# Antibody variants against a Lactobacillaceae cysteine desulfurase

A phenylalanine on a helix marked the site on the target, a cysteine desulfurase from Lactobacillaceae. It formed a hydrophobic patch with a leucine and a second phenylalanine, bordered by acidic side chains and polar loops. Nothing was measured in the lab: the structures were predicted, and each effect was judged from the model's rating of the interface.

Target: MAFDKQVTIPSDGTYKLSENIKKYTLGDLGFVTNPAGVHVLHRALEPEKALNNAIQLKISINRELTGFKISTVSAGDVVRVDIFKNKNADEIVTLYRFFMDELMTRGVLERVNND

Starting antibody Fv: VH: QVQLVQSGAEVKKPGASVKVSCKASGYTFRMAYINWVRQAPRQGLEWMGMILPGIGFTRYAQKFKDRVTMTRDTSTSTVYMELSSLRSEDTAVYYCARLYFNYSPGKGDGYWGQGTLVTVSS VL: DIVMTQTPLSLSVTPGQPASISCRSSESLLKPNAPTLFYWYLHKPGQPPQLLIYLVSNRASGVPDRFSGSGSGTDFTLKISRVEAEDVGVYYCMQSRALPYTFGGGTKVEIK

Folding the sequences together gives this model.
């Protein structure tokens, strides 16, 4: 999976990476930079579970801050999960939307609403 | 700098309630769980529960779920822990804390408030 | 609940000598394809607890390299290669694999 400038999430919408991202903001939001320089955020989407036991939101931003990936994955980052069809979707999607909204408020992502 | 500043010590009678505050600064308050942990005299640390301030999600340890309520005020970056029906065994120092949840510590993980002594005595 | 058992309950150490603290969990903290959610905290007199080691073996920011953590599954160890006066306090292990999060009973480290 390659880093893209825009990402479309089925049953949600299309997001793009903000051109005005600051590395400070990524750290403040809990992104951790790996040895390759990729900035990675993991957030649990099941409030009753610790991160490694939960479905989680994973966001990766490349070193150059020019592309990103968004995925929702099983515990242990093994399998992609469709959170909109999960039996507990109401709570999972609520947390997903909250985190996405915070990322937009903090100038990391922007919603692309045209088309 | 990450800071968690708690309200002052309290003395309560059995059956009363106590509400301890924890004011956060130096990080993104809305996106990080605040945990409450207590320590009774000559006892270890005991996790009571947590709150995600941005939307008010709470999870309580089963032991406390009928007596504890955690709330927040996002305008003041403050969380509250209220413990009702106090007993003498609730005498403890109560801490708010950014415990570690992520793959690696985020900004502010591992930071604790200074503690609030709550004494429950007849 | 996962019970965390620390040994010893206390250590009295001559400055410059090594110290070793053990923690055992009642259930394996191993999870396939996931990090082990195990931590060490130090509670110094008059201060709040501070994070020393995260995910078994990683030192938190500002923690000297004389501190090291190791272990797997149910058995974990904190080592201090040379104890200094500033290392005095109560050491706690903690797990975040399952709710409720639980701490060990603590190990008090003192200087002889």
């Amino acid at each position: 999976m390659a880093f893209d400038k825009q990402v479309t999430i089925p049953s949600d919408g299309t997001y793009k990476l903000s051109e005005n991202i600051k590395k400070y903001t990524l750290g403040d939001l809990g992104f951790v930079t790996n040895p390759a320089g990729v900035h990675v955020l993991h957030r649990a989407l099941e409030p009753e579970k610790a991160l490694n036991n939960a479905i989680q939101l994973k966001i990766s931003i490349n070193r150059e801050l020019t592309g990103f990936k968004i995925s929702t994955v099983s515990a242990g980052d093994v399998v992609r999960v469709d959170i909109f069809k999960n039996k507990n979707a109401d709570e999972i999607v609520t947390l997903y939307r909250f985190f996405m909204d915070e990322l937009m408020t903090r100038g990391v992502l922007e919603r692309v609403n045209n088309d | 700098q990450v800071q968690l500043v708690q309200s002052g010590a309290e003395v309560k009678k059995p059956g009363a309630s106590v509400k301890v505050s924890c004011k956060a600064s130096g990080y993104t308050f809305r996106m990080a769980y605040i945990n409450w942990v207590r320590q009774a005299p000559r006892q270890g640390l005991e996790w009571m529960g947590m709150i995600l301030p941005g939307i008010g999600f709470t999870r309580y340890a089963q032991k406390f779920k009928d007596r504890v309520t955690m709330t927040r005020d996002t305008s003041t970056s403050t969380v509250y822990m209220e413990l009702s029906s106090l007993r003498s065994e609730d005498t403890a120092v109560y801490y708010c804390a950014r415990l570690y949840f992520n793959y690696s510590p985020g900004k502010g993980d591992g930071y604790w408030g200074q503690g609030t002594l709550v004494t429950v005595s007849s | 609940d996962i019970v965390m058992t620390q040994t010893p309950l206390s250590l009295s150490v001559t400055p410059g000598q090594p110290a070793s603290i053990s923690c055992r969990s009642s259930e394996s903290l191993l999870k396939p394809n996931a990090p082990t959610l195990f931590y060490w905290y130090l509670h110094k007199p008059g201060q709040p607890p501070q994070l020393l080691i995260y995910l078994v073996s990683n030192r938190a920011s500002g923690v000297p390299d004389r501190f090291s953590g190791s272990g797997s599954g149910t058995d974990f160890t904190l080592k201090i290669s040379r104890v200094e006066a500033e290392d005095v306090g109560v050491y706690y292990c903690m797990q975040s694999r399952a709710l409720p999060y639980t701490f060990g009973g603590g190990t008090k480290v003192e200087i002889k």

Antibody residues are labelled heavy or light and numbered sequentially along each chain.

## Round 1: heavy A32Q + I55E

Heavy A32 in CDR-H1 had no steady target contact, while heavy I55 in CDR-H2 lay against target L95 and F98. The variant ranked far worse than the start and was dropped. The model could not place it reliably. A carboxylate on the hydrophobic patch was probably costly, although the larger glutamine may have contributed.

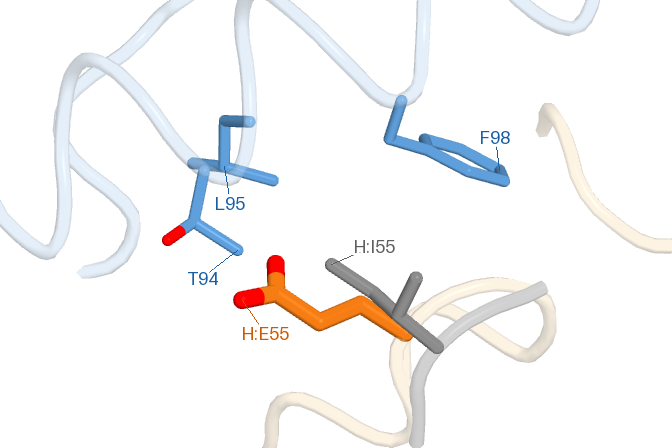
Heavy I55E laid onto the earlier pose near target T94, L95 and F98, with the old side chain gray, the new one orange and the target blue. Dashes in these pictures mark polar contacts in a single prediction; a bond that most other predictions lack is treated as absent in the text.

## Round 2: light N33T + L99F

Light N33 in CDR-L1 grazed target G76 and V78, and light L99 in CDR-L3 rested on target E48. Together the substitutions were predicted to improve binding greatly, and both were kept. The threonine hydrogen-bonded to the G76 backbone and leaned on V78, while the phenylalanine spanned target E48, K49 and A50. Broader coverage of these loops plausibly explained the gain.

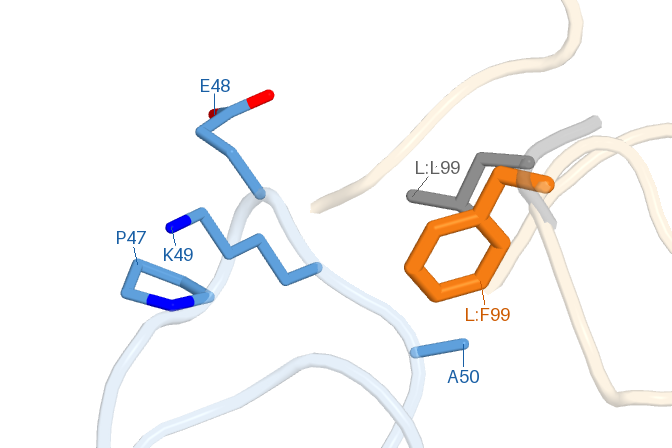
Light L99F beside target P47, E48, K49 and A50.

## Round 3: heavy R30F + N102T

Heavy R30 in CDR-H1 formed a salt bridge with target E102, and heavy N102 in CDR-H3 hydrogen-bonded to the backbone of target G30 and H42. By the model, this pair was far less likely to bind than the best design so far. No dependable pose emerged. Phenylalanine cannot form the salt bridge, and threonine may have fallen short of the backbone, so either could have been responsible.

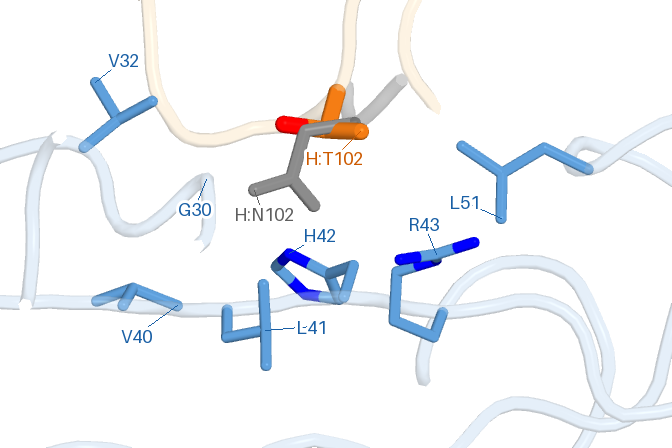
Heavy N102T laid onto the earlier pose near target G30, H42 and R43.

## Round 4: heavy K107T + light L29I

Heavy K107 in CDR-H3 made a salt bridge with target D28, whereas light L29 in CDR-L1 had no stable contact. The combination ranked worse and was set aside. The threonine only brushed target V32, the isoleucine gained nothing, and CDR-H3 lost hydrogen bonds to target H42 and Q56. Removing the charge pair may have loosened that loop, though the substitutions were not separated.

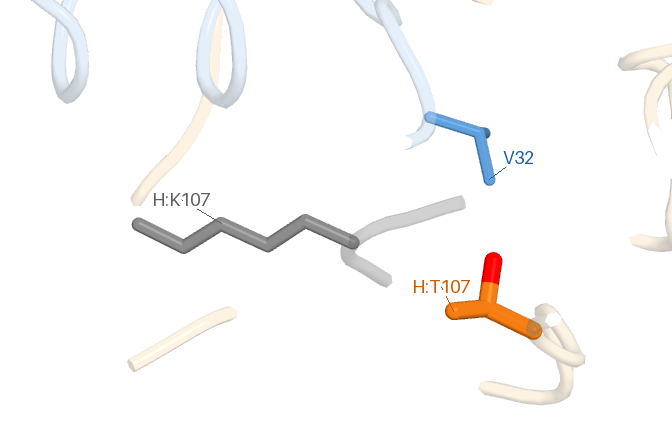
Heavy K107T near target V32, with the old binder laid onto the new pose.

## Round 5: heavy F57I + light T33N

Heavy F57 in CDR-H2 contacted target P47 and L95, and light T33 engaged target G76 and V78. The variant was predicted to bind better and became the best design so far. Isoleucine kept both hydrophobic contacts, while the restored asparagine only skimmed G76. The contacts did not explain the improvement, but light T33 was evidently dispensable.

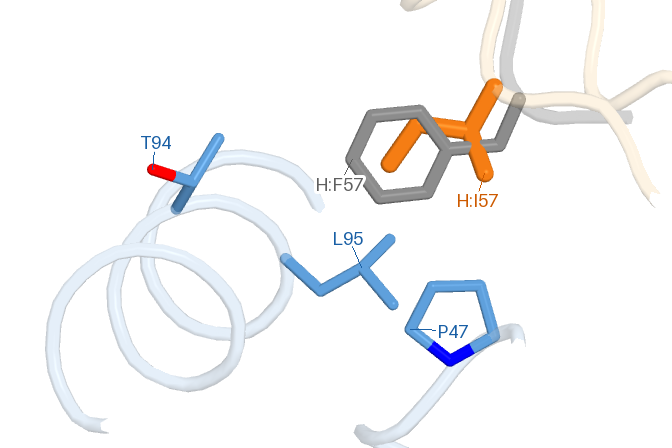
Heavy F57I beside target P47, T94 and L95.

## Round 6: light F99T

Light F99 lay along target E48, K49 and A50. Replacing it with threonine was predicted to impair binding, so phenylalanine stayed. Threonine made a hydrogen bond to the E48 backbone but gave up the packing. This single substitution suggested that covering the loop was worth more than that polar bond, even among charged residues.

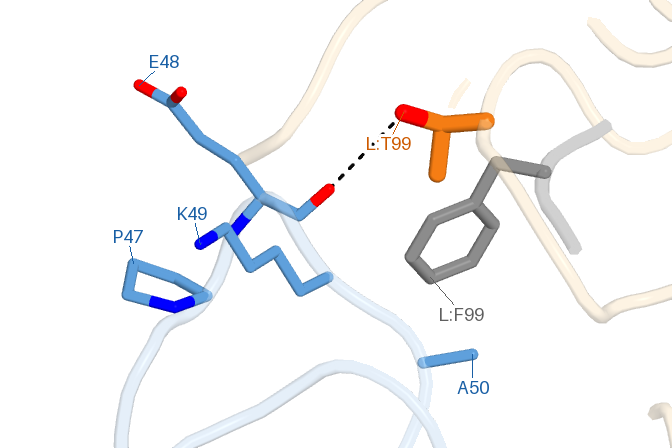
Light F99T beside target P47, E48, K49 and A50.

## Round 7: heavy S104G + P105K

In CDR-H3, heavy S104 sat against target V32, which heavy P105 touched lightly. The double substitution ranked far worse. Neither new residue held a steady contact, and heavy Y103 lost its packing against target N52. Adding glycine while removing proline may have made the loop too flexible to hold its shape.

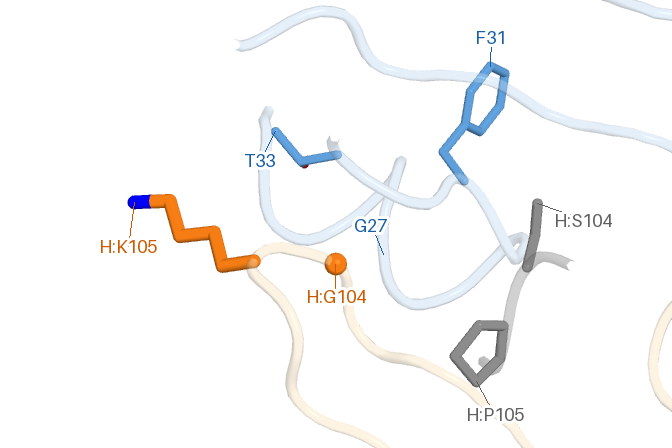
Heavy S104G + P105K near target G27, F31 and T33, with the old binder laid onto the new pose.

## Round 8: heavy M31F

Heavy M31 in CDR-H1 nestled among target L29, F99 and E102, with a backbone hydrogen bond to target R43. Predicted binding was essentially unchanged, and methionine was retained. The ring preserved those contacts and also reached target L41 and L103. The pocket apparently had room for a larger hydrophobic group without rewarding it.

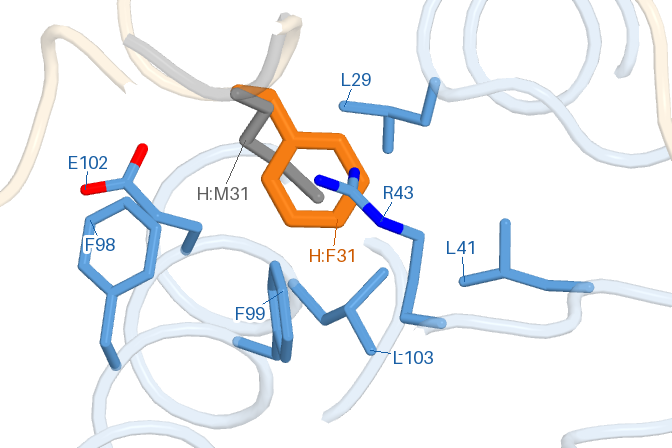
Heavy M31F among target L29, L41, F99, E102 and L103.

## Round 9: heavy I55W

Heavy I55 packed against target F98. Tryptophan made the antibody far less likely to bind, by the model, and was rejected. No reliable pose was found, perhaps because the indole was too bulky to fit against the helix. Hydrophobic character alone thus seemed insufficient here.

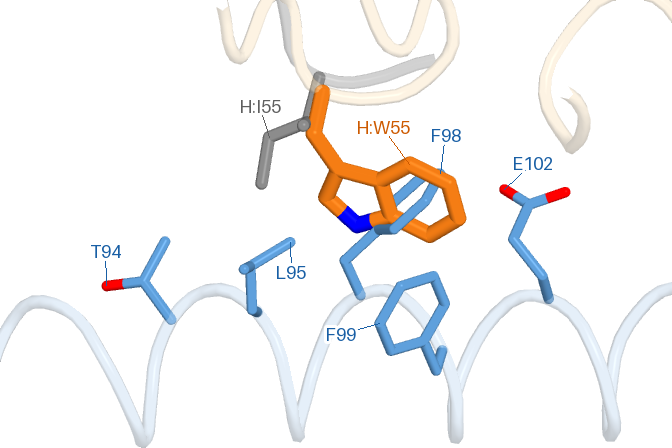
Heavy I55W laid onto the earlier pose near target L95, F98 and F99.

## Round 10: heavy G54A + I57V

Heavy G54 in CDR-H2 just reached target F98, and heavy I57 rested on target P47 and L95. The pair was predicted to bind far worse. The antibody adopted a different pose, with alanine on P47 and valine only grazing F98. An added methyl group may have crowded the turn, or the shorter valine may have lost its hold on the patch.

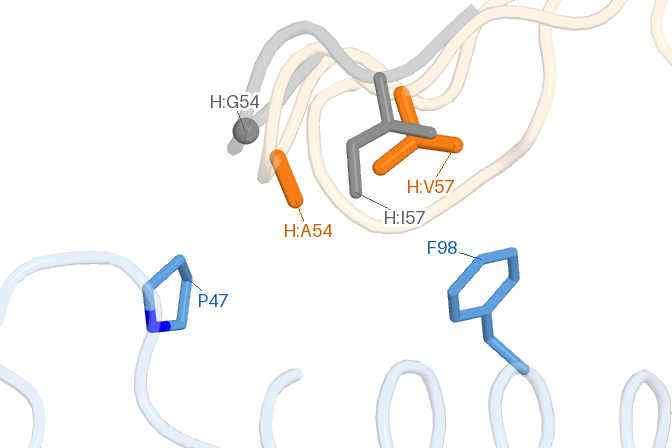
Heavy G54A + I57V near target P47 and F98, with the old binder laid onto the new pose.

## Round 11: light R97N

Light R97 in CDR-L3 made a backbone hydrogen bond to target N53. Asparagine ranked better and was carried forward. It kept that bond and added one to target N52, which also gained a bond from the backbone of light P35. The short amide probably suited this asparagine-bearing loop better than the long, charged arginine.

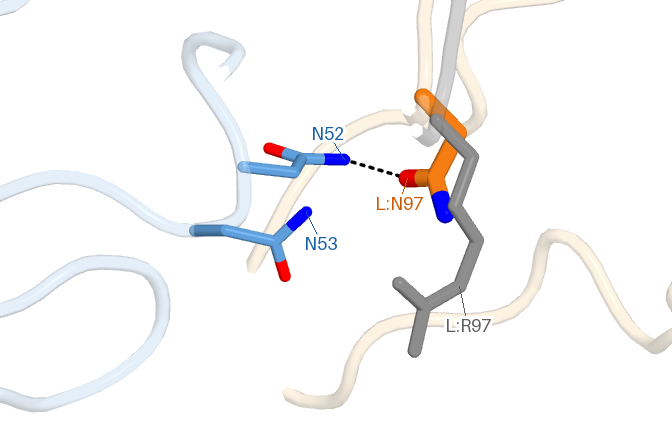
Light R97N beside target N52 and N53.

## Round 12: heavy I57Y

Heavy I57 bridged target P47 and L95. Tyrosine ranked level with the best design so far and was not adopted. It touched the same two residues, suggesting that the position accepted either a branched aliphatic side chain or a ring.

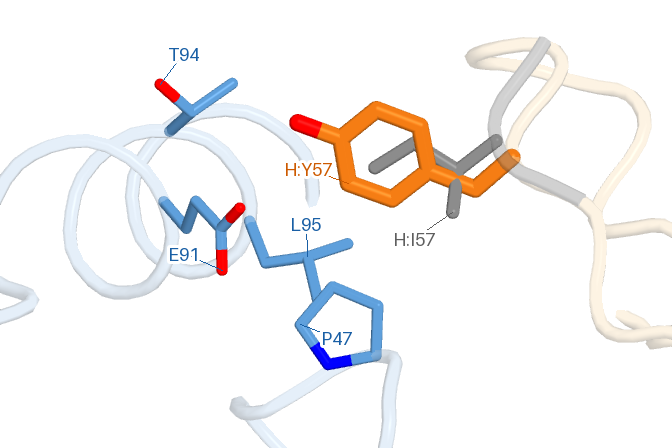
Heavy I57Y beside target P47, E91, T94 and L95.

## Round 13: heavy N102Q + light N33Q

By this stage heavy N102 made only glancing contact with target H42, R43 and L51, while light N33 hydrogen-bonded to the backbone of target G76. Lengthening both amides left predicted binding about the same, and neither was kept. Heavy Q102 bonded to R43 and the backbone of target G30 and H42, while light Q33 traded its bond for packing against target V78. Gain and loss may have cancelled.

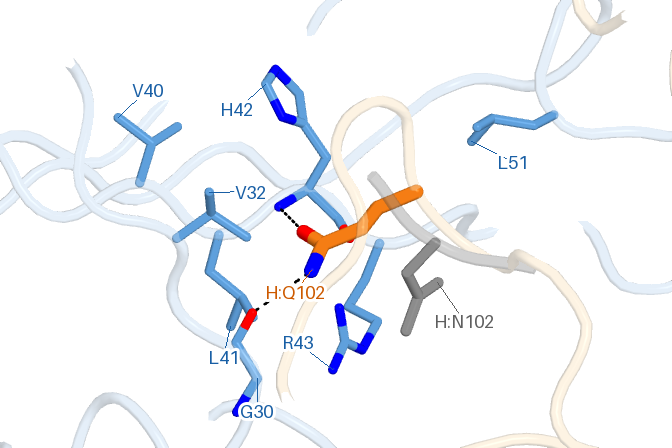
Heavy N102Q among target G30, H42, R43 and L51.

## Round 14: heavy T28F + S104W

Heavy T28 in CDR-H1 hydrogen-bonded to target D28 and R106 and touched target L29, and heavy S104 met target V32. By the model, the variant was about as likely to bind, so the smaller residues remained. Phenylalanine lay across target D28, L29, E102 and R106, and tryptophan stayed on V32. The added packing may have offset the lost hydrogen bonds.

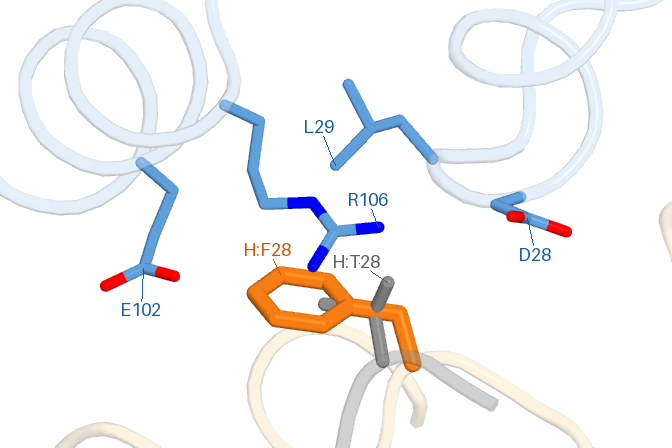
Heavy T28F beside target D28, L29, E102 and R106.

## Round 15: light P32N + S96L

Light P32 in CDR-L1 and light S96 in CDR-L3 had marginal contact with target G76 and A50, respectively. The ranking hardly moved, and the pair was left out. Both new residues remained peripheral. Elsewhere, new packing by heavy Y100 and F101 may have balanced the loss of hydrogen bonds to target Q56 and N52.

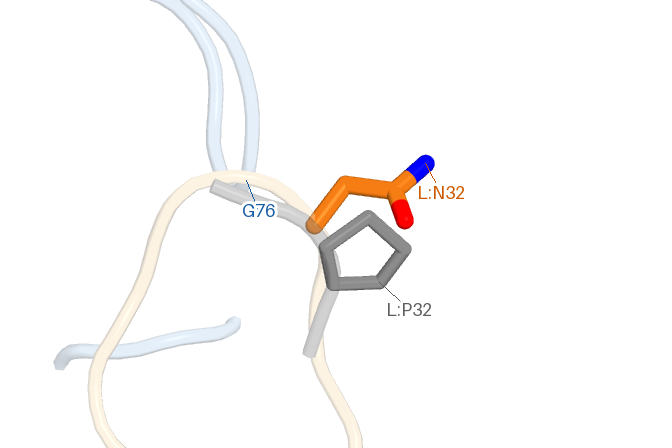
Light P32N near target G76.

## Round 16: heavy G54F + Y103L

Heavy G54 brushed target F98, while heavy Y103 in CDR-H3 packed against target H42, L51 and Q56 and hydrogen-bonded to target N52 and Q56. These substitutions were predicted to impair binding severely and were discarded. Leucine retained H42 and L51 but made neither hydrogen bond. Phenylalanine settled on F98, while heavy L52 lost target F99 and heavy T28 lost its bond to target R106. The missing hydroxyl, crowding in CDR-H2, or both could account for the decline.

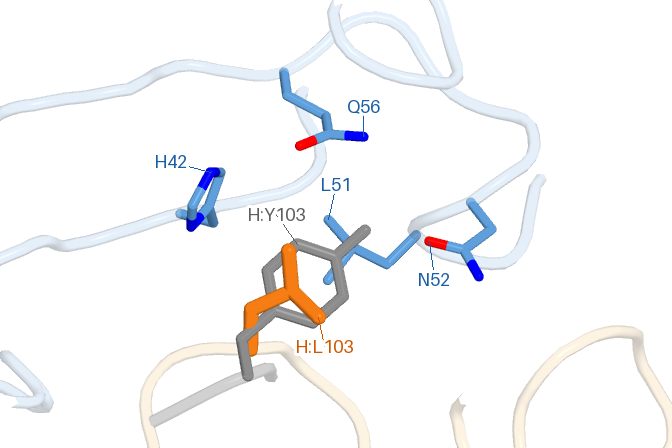
Heavy Y103L beside target H42, L51, N52 and Q56.

## The final design

The best design overall came from round 11. It carried heavy F57I + light R97N + light L99F and ranked far better than the start, with a confidently predicted interface.

Final Fv: VH: QVQLVQSGAEVKKPGASVKVSCKASGYTFRMAYINWVRQAPRQGLEWMGMILPGIGITRYAQKFKDRVTMTRDTSTSTVYMELSSLRSEDTAVYYCARLYFNYSPGKGDGYWGQGTLVTVSS VL: DIVMTQTPLSLSVTPGQPASISCRSSESLLKPNAPTLFYWYLHKPGQPPQLLIYLVSNRASGVPDRFSGSGSGTDFTLKISRVEAEDVGVYYCMQSNAFPYTFGGGTKVEIK

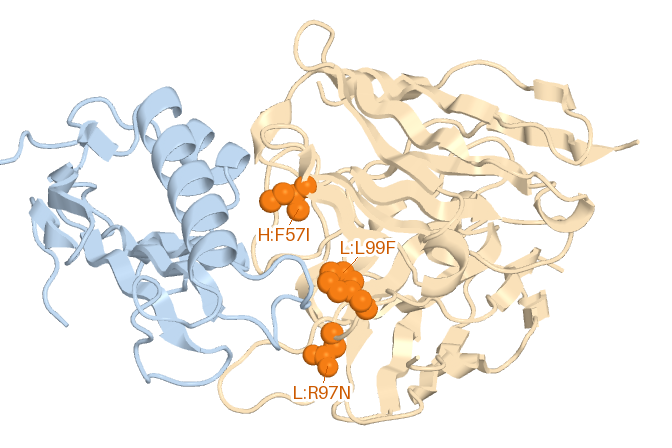
The whole final complex, with the target pale blue, the antibody pale orange and the side chains that differ from the start as orange spheres.

## What this target wants from a binder

On the patch formed by target P47, L95, F98 and F99, the predictions favored moderately sized hydrophobic side chains: heavy L52, I55 and I57. Heavy 57 also accepted tyrosine, and heavy 31, at the edge of the patch, took methionine or phenylalanine.

Along target E48 to N53, they favored an aromatic ring at light 99 and a short amide at light 97. Heavy Y103 combined packing with hydrogen bonds nearby. The best design also placed basic residues opposite acids, with heavy R30, R59 and K107 meeting target E102, E48 and D28, respectively, although none was tested alone.

The clearest choices to avoid were tryptophan at heavy 55 and threonine at light 99. The predictions also disfavored variants that put an acid at heavy 55, enlarged heavy G54, removed the charge of heavy R30 or K107, replaced heavy Y103, or put glycine and lysine at heavy 104 and 105. Those substitutions all came in pairs, so their individual costs remained uncertain.